# Mutating a minibinder against a ribosomal RNA methyltransferase

The target is ribosomal RNA small subunit methyltransferase G from an unclassified gammaproteobacterium, possibly just one domain of it.

Target sequence: MLRKKQVDAYIKEILKYNSVHNLIKRSSKEHIYKDDILDTLLFLHHFKAAKNILDIGTGAGIPGIVLAIHLPETQITLAEKNQKKAYFLEKTIKKLNISNASVFNESINKQTQLKSFSHITARALSEIEKIINMSSHLLKKNGEYLLFKGKKEIVEKEIARIKKYKTEIFKSDQTDKQRHLVRIRINTQ

Starting binder sequence: DADDALKNIINQFQYIADFFGDDPGDLDKEDYKIIEILAKAVYKQAERIEKEEKDERRRRRRR

Structure prediction before any mutation:
Amino acid sequence: MLRKKQVDAYIKEILKYNSVHNLIKRSSKEHIYKDDILDTLLFLHHFKAAKNILDIGTGAGIPGIVLAIHLPETQITLAEKNQKKAYFLEKTIKKLNISNASVFNESINKQTQLKSFSHITARALSEIEKIINMSSHLLKKNGEYLLFKGKKEIVEKEIARIKKYKTEIFKSDQTDKQRHLVRIRINTQ
Amino acid sequence: DADDALKNIINQFQYIADFFGDDPGDLDKEDYKIIEILAKAVYKQAERIEKEEKDERRRRRRR
């Protein structure tokens, strides 16, 4: 009931803002669902145990805002360095009354000081090893990465560079797309 | 394992039912198309899991 109305309102804000600022390439509700939201929904159960989540390079707020809508007891930090995108995120959170999300309008790097997170997620940001190097100090002990990635062949090459970490690859069964979620557990210290 | 995979399938269908299903009269043409896309994705996942289980049983029967 409320979740569908919130997601529809979120999509409306994307479409409204995109008509002026080219926030994303999609131009319809169907395309935003199919190309941007669907994988978050299909992989949602992987996030249900999360206490707090950092979404690095969240862009228009995907997966972060979709997670915030579906996991109201989970605190979501939306990291986005681009000022226009961060402004969009702040306005959207307010307008939709999403009380469990906040915007961090800075780059994430080794010097970033934030509370530690049970989960760190990202979509189409960078290679896995680079994401870990910039953010692992922000991950709680026994915390997990949940990273949205594309083709399996590329994911396997990236995982080969982090063999010391425990990894799992979950396939999205969307037609016509090779989409994966990669879970990474770093057992440091 | 197969039990966790089955629970996930059930949860995903329950999500579709909850997300769209309280009042079908409020659904528009795009909503029905999105339901179809989601349901097909969940169904394909179930088919893949079944195939993986059959392949695993065949491997265990070999010496």

The site spans the target's N-terminal helices, His70 and the stretch from Lys171 to Thr175. The 63-residue binder meets it with two helices joined by a loop. Each mutant is compared with its parent, the best design so far. Nothing here has been made or tested; all structures and binding effects are predictions.

## Leu38Tyr

Should we expect Leu38Tyr to boost binding? Yes, a boost is predicted. The binder's Leu38, in the second helix, touches only the target's Leu38, whereas tyrosine also reaches Leu41 and Leu42. The broad ring probably covers this hydrophobic patch better. This mutant becomes the parent.

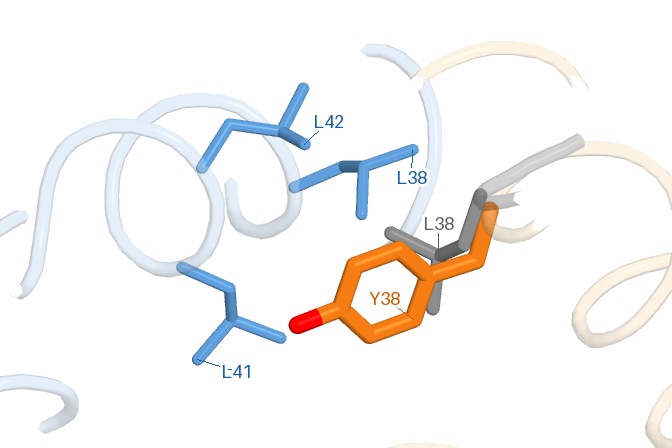
Leu38Tyr beside target Leu38, Leu41 and Leu42, with the old side chain gray, the new one orange and target residues blue. Throughout, dashed lines are the polar contacts of just the one model drawn; a bond that most other predictions lack is treated as absent in the text.

## Tyr15Trp, Asp31Gln and Tyr38Thr

Is the mutant with Tyr15Trp, Asp31Gln and Tyr38Thr a better binder than the parent? No, it is predicted to be far poorer, with no reliable placement on the target. In the parent, Tyr15 of the first helix hydrogen-bonds to target His70, Asp31 forms salt bridges with target Lys4 and Lys29, and Tyr38 covers the leucines. Disturbing any of these could be responsible.

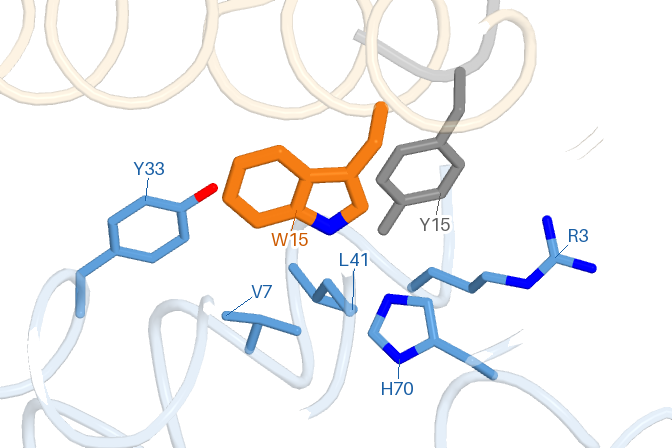
Tyr15Trp with target Arg3, Val7, Tyr33, Leu41 and His70.

## Val42Leu

With Val42Leu, does the binder become less sticky? Yes, it is modelled as less sticky. Val42, in the second helix, only grazes the target's Leu42, while leucine rests against it. The added contact does not explain the decline, and valine stays.

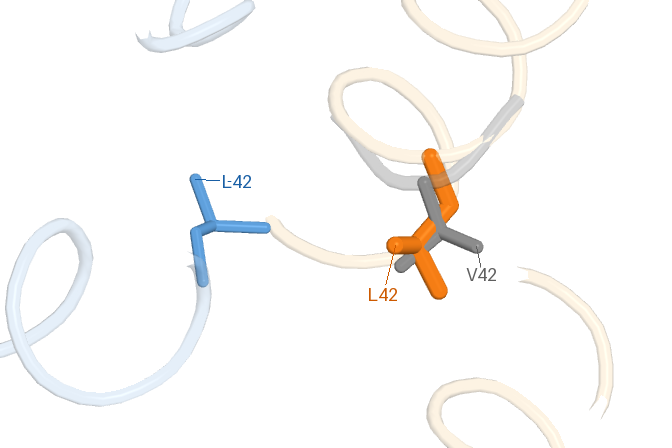
Val42Leu beside target Leu42.

## Ile35Tyr and Gln45Arg

Should Ile35Tyr and Gln45Arg go into the next round? Yes, together they improve predicted binding. Neither residue at binder position 35 makes lasting target contact. Further along the second helix, Gln45 simply lies against target Asp173; arginine adds a salt bridge to it and a hydrogen bond to the backbone of target Leu42.

A long, positive side chain plausibly suits this acidic spot, but its effect is not isolated, and other contacts shift: binder Asp18 gains a backbone hydrogen bond to target Met1, while binder Gln12 loses its bond to Leu42. Both mutations are kept.

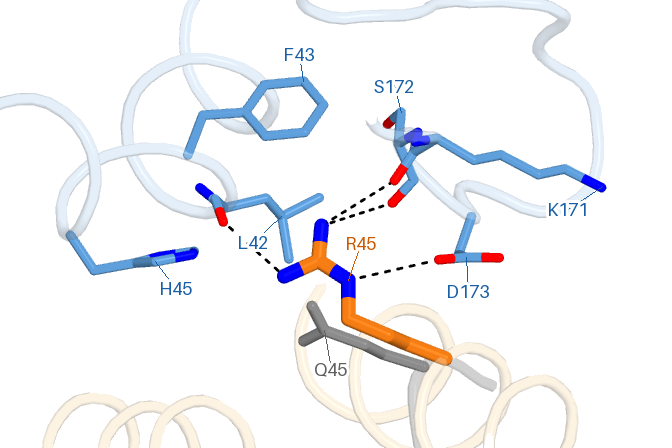
Gln45Arg with target Leu42, Lys171, Ser172 and Asp173.

## Asn8Asp, Asn11Ala and Gly25Asp

Do Asn8Asp, Asn11Ala and Gly25Asp make the binder stick better? No, predicted binding is much worse, and no dependable complex emerges. The parent's Asn8, in the first helix, hydrogen-bonds to target His45, while Asn11 and the loop residue Gly25 have no persistent partners on the target. This mutant alone cannot identify the cause.

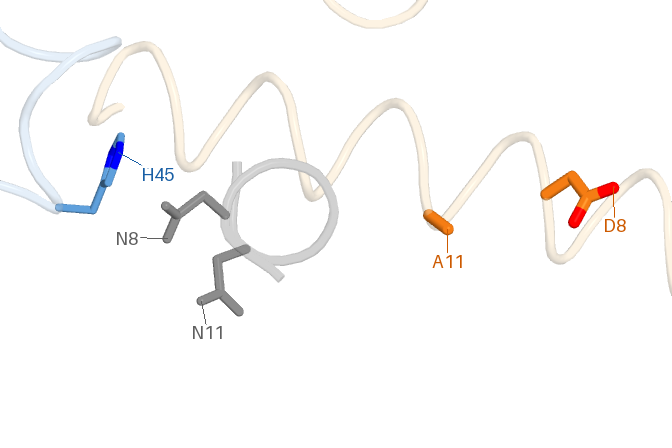
Asn8Asp and Asn11Ala overlaid on the parent's pose, with target His45.

## Asn11Ala, Tyr15Asn and Gly25Asp

Should we expect a boost from Asn11Ala, Tyr15Asn and Gly25Asp? No, expect a steep decline, with the binder's position left uncertain. Of the replaced residues, only Tyr15 steadily contacts the target, at Leu41 and His70. Losing its ring may matter, but Asn11Ala and Gly25Asp also appear in the previous mutant and remain suspects.

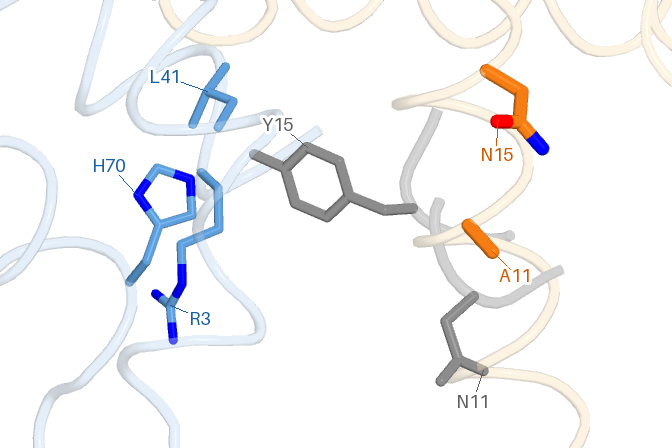
Tyr15Asn and Asn11Ala overlaid on the parent's pose, with target Arg3, Leu41 and His70.

## Tyr15Met, Ala41Phe and Arg45Ile

Do Tyr15Met, Ala41Phe and Arg45Ile yield a better binder? No, the prediction is a far poorer one, without a trustworthy pose. Methionine lacks the hydroxyl that Tyr15 offers target His70, and isoleucine cannot form a salt bridge with target Asp173. Phenylalanine may also crowd the space where the binder's small Ala41 meets target Leu42 and Gln174. These effects cannot be separated.

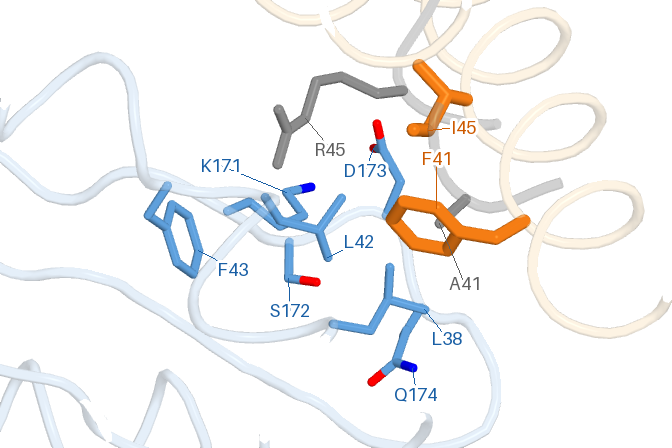
Ala41Phe and Arg45Ile with target Leu38, Leu42, Asp173 and Gln174.

## Tyr15Asn

Does Tyr15Asn alone make the binder less sticky? Yes, far less sticky in the prediction. Tyrosine lies against target Leu41 and hydrogen-bonds to His70, whereas asparagine merely brushes target Lys48. Binder Asn8 also loses target His45, and Gln12 its hydrogen bond to the target's Leu41 backbone. The tyrosine therefore seems to hold much of the first helix in place.

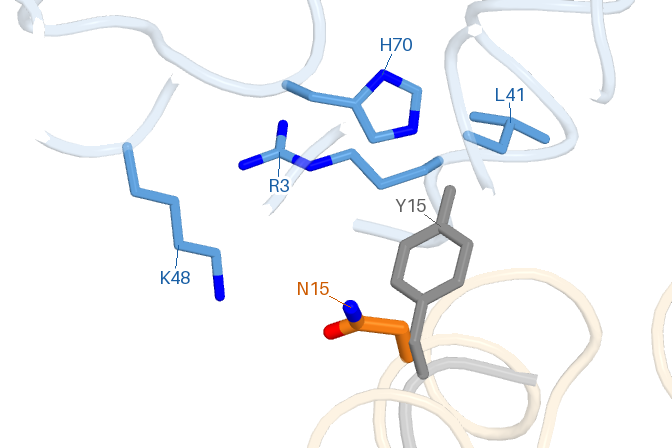
Tyr15Asn with target Arg3, Leu41, Lys48 and His70.

## Asn8Asp and Ile37Glu

Should Asn8Asp and Ile37Glu be taken forward? No, they sharply undermine predicted binding and leave no convincing complex. In the parent, Asn8 bonds to target His45, and Ile37 of the second helix rests on target Leu38. Placing a charge against that leucine is plausibly costly, though neither mutation is isolated.

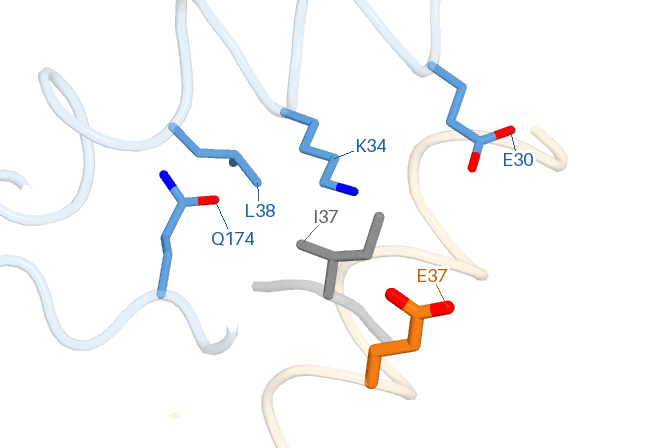
Ile37Glu overlaid on the parent's pose, with target Glu30, Lys34, Leu38 and Gln174.

## Glu30Asn

Does Glu30Asn help the binder stick? No, modelled binding is much worse. The binder's Glu30, early in the second helix, lies against target Lys29; asparagine loses this contact and only skims the target's own Glu30. Binder Asn8 and Gln12 lose their hydrogen bonds, while Phe19 and Tyr38 make new contacts with target Leu41. Glutamate's length or charge may help keep the whole binder aligned.

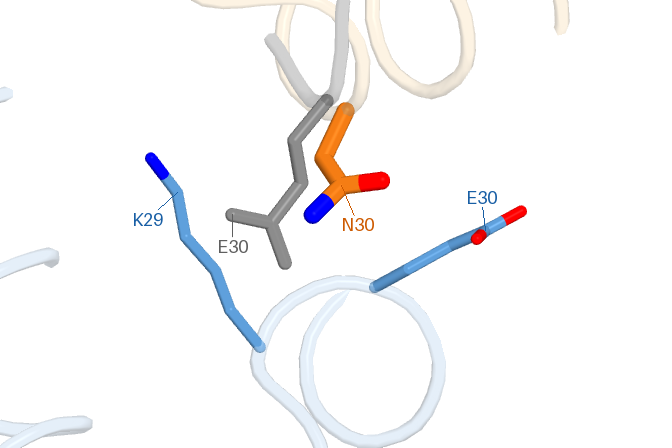
Glu30Asn beside target Lys29 and Glu30.

## Phe19Trp, Glu30Gln and Val42Trp

Are Phe19Trp, Glu30Gln and Val42Trp likely to boost binding? No, a large decline is predicted, with no credible docking. The parent's Phe19, in the first helix, nestles among target Arg3, Lys4, Val7 and Tyr33, and its Val42 is just within reach of target Leu42. Tryptophan may be too bulky at either position, and glutamine removes the charge beside target Lys29.

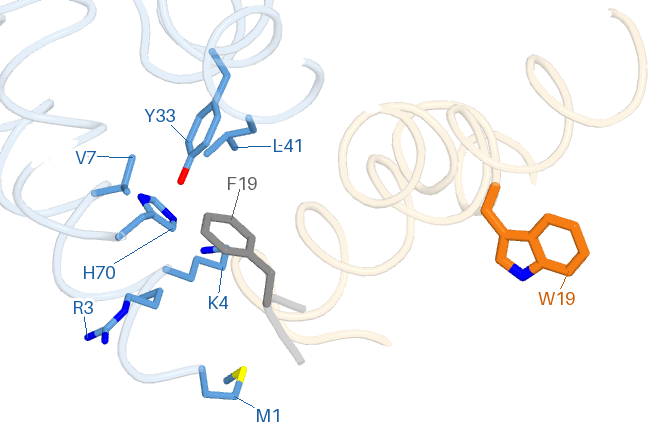
Phe19Trp overlaid on the parent's pose, with target Arg3, Lys4, Val7 and Tyr33.

## Phe19Val, Phe20Leu and Tyr38Phe

Is the mutant with Phe19Val, Phe20Leu and Tyr38Phe the better binder? No, it is computed to be far poorer. Valine keeps only target Lys4 from Phe19's partners, leucine loses Phe20's contact with that lysine, and Phe38 retains target Leu38 and Leu42 but misses Leu41. The side chains remain hydrophobic, so reduced coverage is a reasonable explanation, although each one's share is unknown.

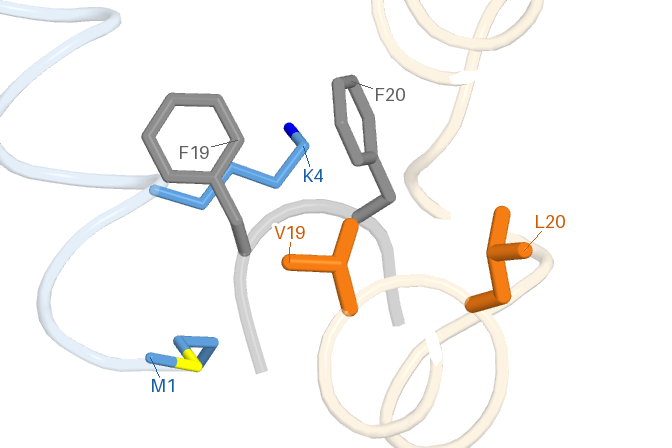
Phe19Val and Phe20Leu with target Met1 and Lys4, the parent overlaid on the mutant's pose.

## Tyr15Ser, Phe20Glu and Lys44Ala

Do Tyr15Ser, Phe20Glu and Lys44Ala reduce stickiness? Yes, predicted binding drops greatly, and the pose is unresolved. Serine is probably too short to span target Leu41 and His70, glutamate replaces the ring against target Lys4, and alanine removes most of the side chain touching target Thr175. Given Tyr15Asn, losing the tyrosine might be enough.

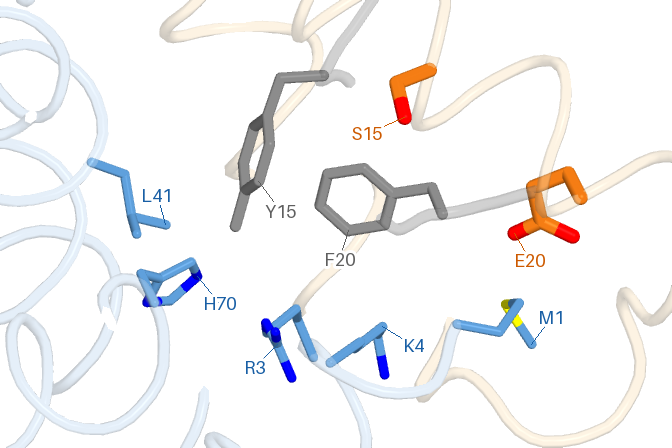
Tyr15Ser and Phe20Glu overlaid on the parent's pose, with target Lys4, Leu41 and His70.

## Phe13Arg

Should Phe13Arg go into the next round? It is optional, since predicted binding is about the same. Neither residue at this first-helix position stays in contact with the target, which may be why such a different side chain is tolerated. The parent is retained.

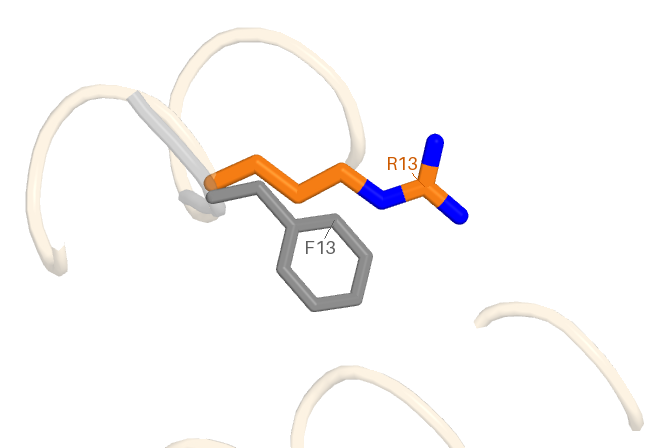
Phe13Arg, with no target residue near enough to draw.

## Asn8Asp, Asp28Ser and Arg60Gly

Do Asn8Asp, Asp28Ser and Arg60Gly make the binder stick better? Yes, predicted binding improves. Aspartate keeps asparagine's hydrogen bond and packing with target His45, and binder Gln12 regains its bond to the target's Leu42 backbone. Binder positions 28, in the loop, and 60, near the C-terminus, have no regular target contact before or after.

The contacts do not reveal which mutation helps, but Asp8 is acceptable here, which shifts suspicion to its companions in the earlier mutants. All three mutations enter the parent.

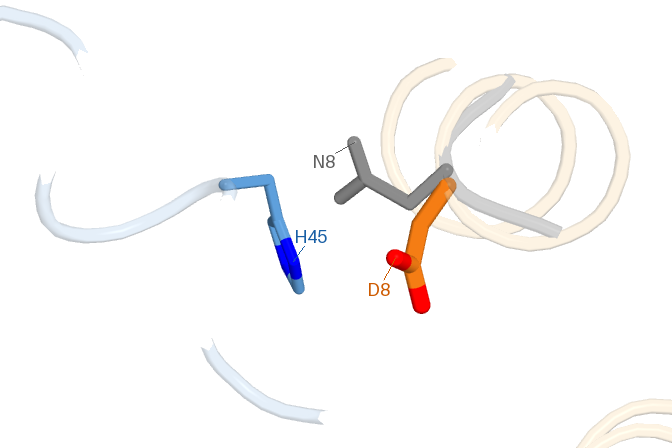
Asn8Asp beside target His45.

## Gly25Asp

Should we expect Gly25Asp to boost binding? No, expect a severe decline, with no well-defined complex. The binder's Gly25 has no lasting target contact, so contacts offer no explanation. Glycine can adopt backbone angles that other residues disfavor, and the loop may need this to arrange the helices. The same effect could account for both earlier mutants carrying Gly25Asp.

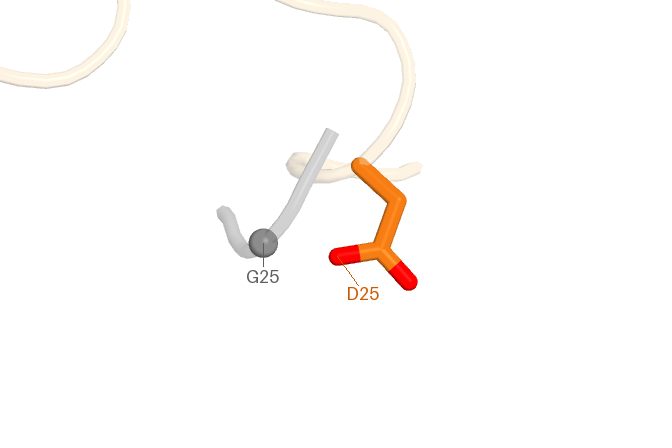
Gly25Asp, with no target residue within drawing range.

## Tyr15Asn and Ile34Val

Do Tyr15Asn and Ile34Val give a better binder than the parent? No, a far poorer one is predicted. Asparagine gives up tyrosine's hold on target Leu41 and His70 for glancing contacts with Leu41, Leu44 and Lys48. In the second helix, Ile34 touches target Lys29, Glu30 and Tyr33, but valine reaches only Tyr33. Tyr15Asn is already damaging alone, so the cost of Ile34Val is unclear.

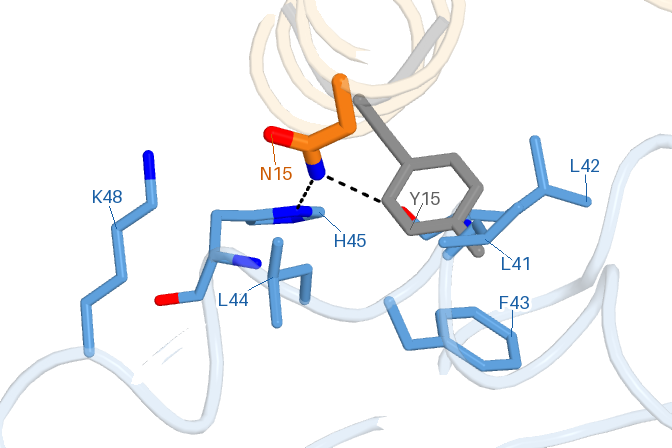
Tyr15Asn with target Leu41, Leu44 and Lys48, the parent overlaid on the mutant's pose.

## What the target wants from a binder

The best design carries Asn8Asp, Asp28Ser, Ile35Tyr, Leu38Tyr, Gln45Arg and Arg60Gly. It is predicted to bind far better than the starting design, with a confidently modelled interface.

Final binder sequence: DADDALKDIINQFQYIADFFGDDPGDLSKEDYKIYEIYAKAVYKRAERIEKEEKDERRRGRRR

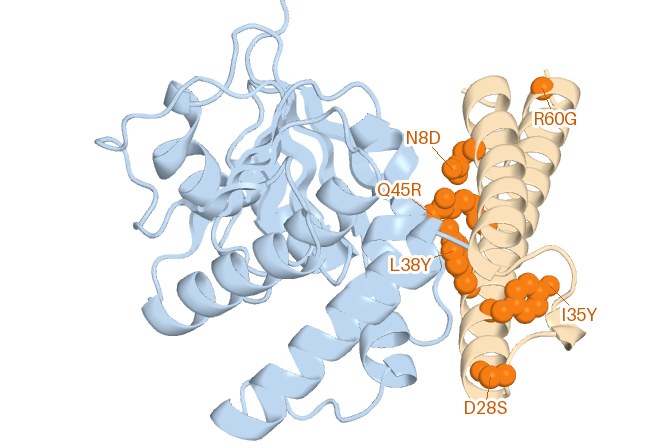
The final complex, with the target pale blue, the binder pale orange and side chains that differ from the start as orange spheres.

The predictions favor tyrosine at binder position 15, against target Leu41 and His70, and at 38, across target Leu38, Leu41 and Leu42. Single mutations support both choices, along with Glu30 beside target Lys29 and Gly25 in the loop.

Less directly, they favor phenylalanines at 19 and 20 near target Lys4, isoleucines at 34 and 37 against target Tyr33 and Leu38 respectively, and a small residue at 41. Polar contacts surround this core: binder Asp8 bonds to target His45, Gln12 to the Leu41 and Leu42 backbone, and Asp31 to Lys4 and Lys29. Binder Arg45 and Arg48 both pair with target Asp173, and Arg45 also bonds to the backbone of Leu42, Lys171 and Ser172.

The predictions argue against shrinking the aromatic side chains, replacing Glu30 with asparagine, enlarging Val42 or putting aspartate in place of Gly25.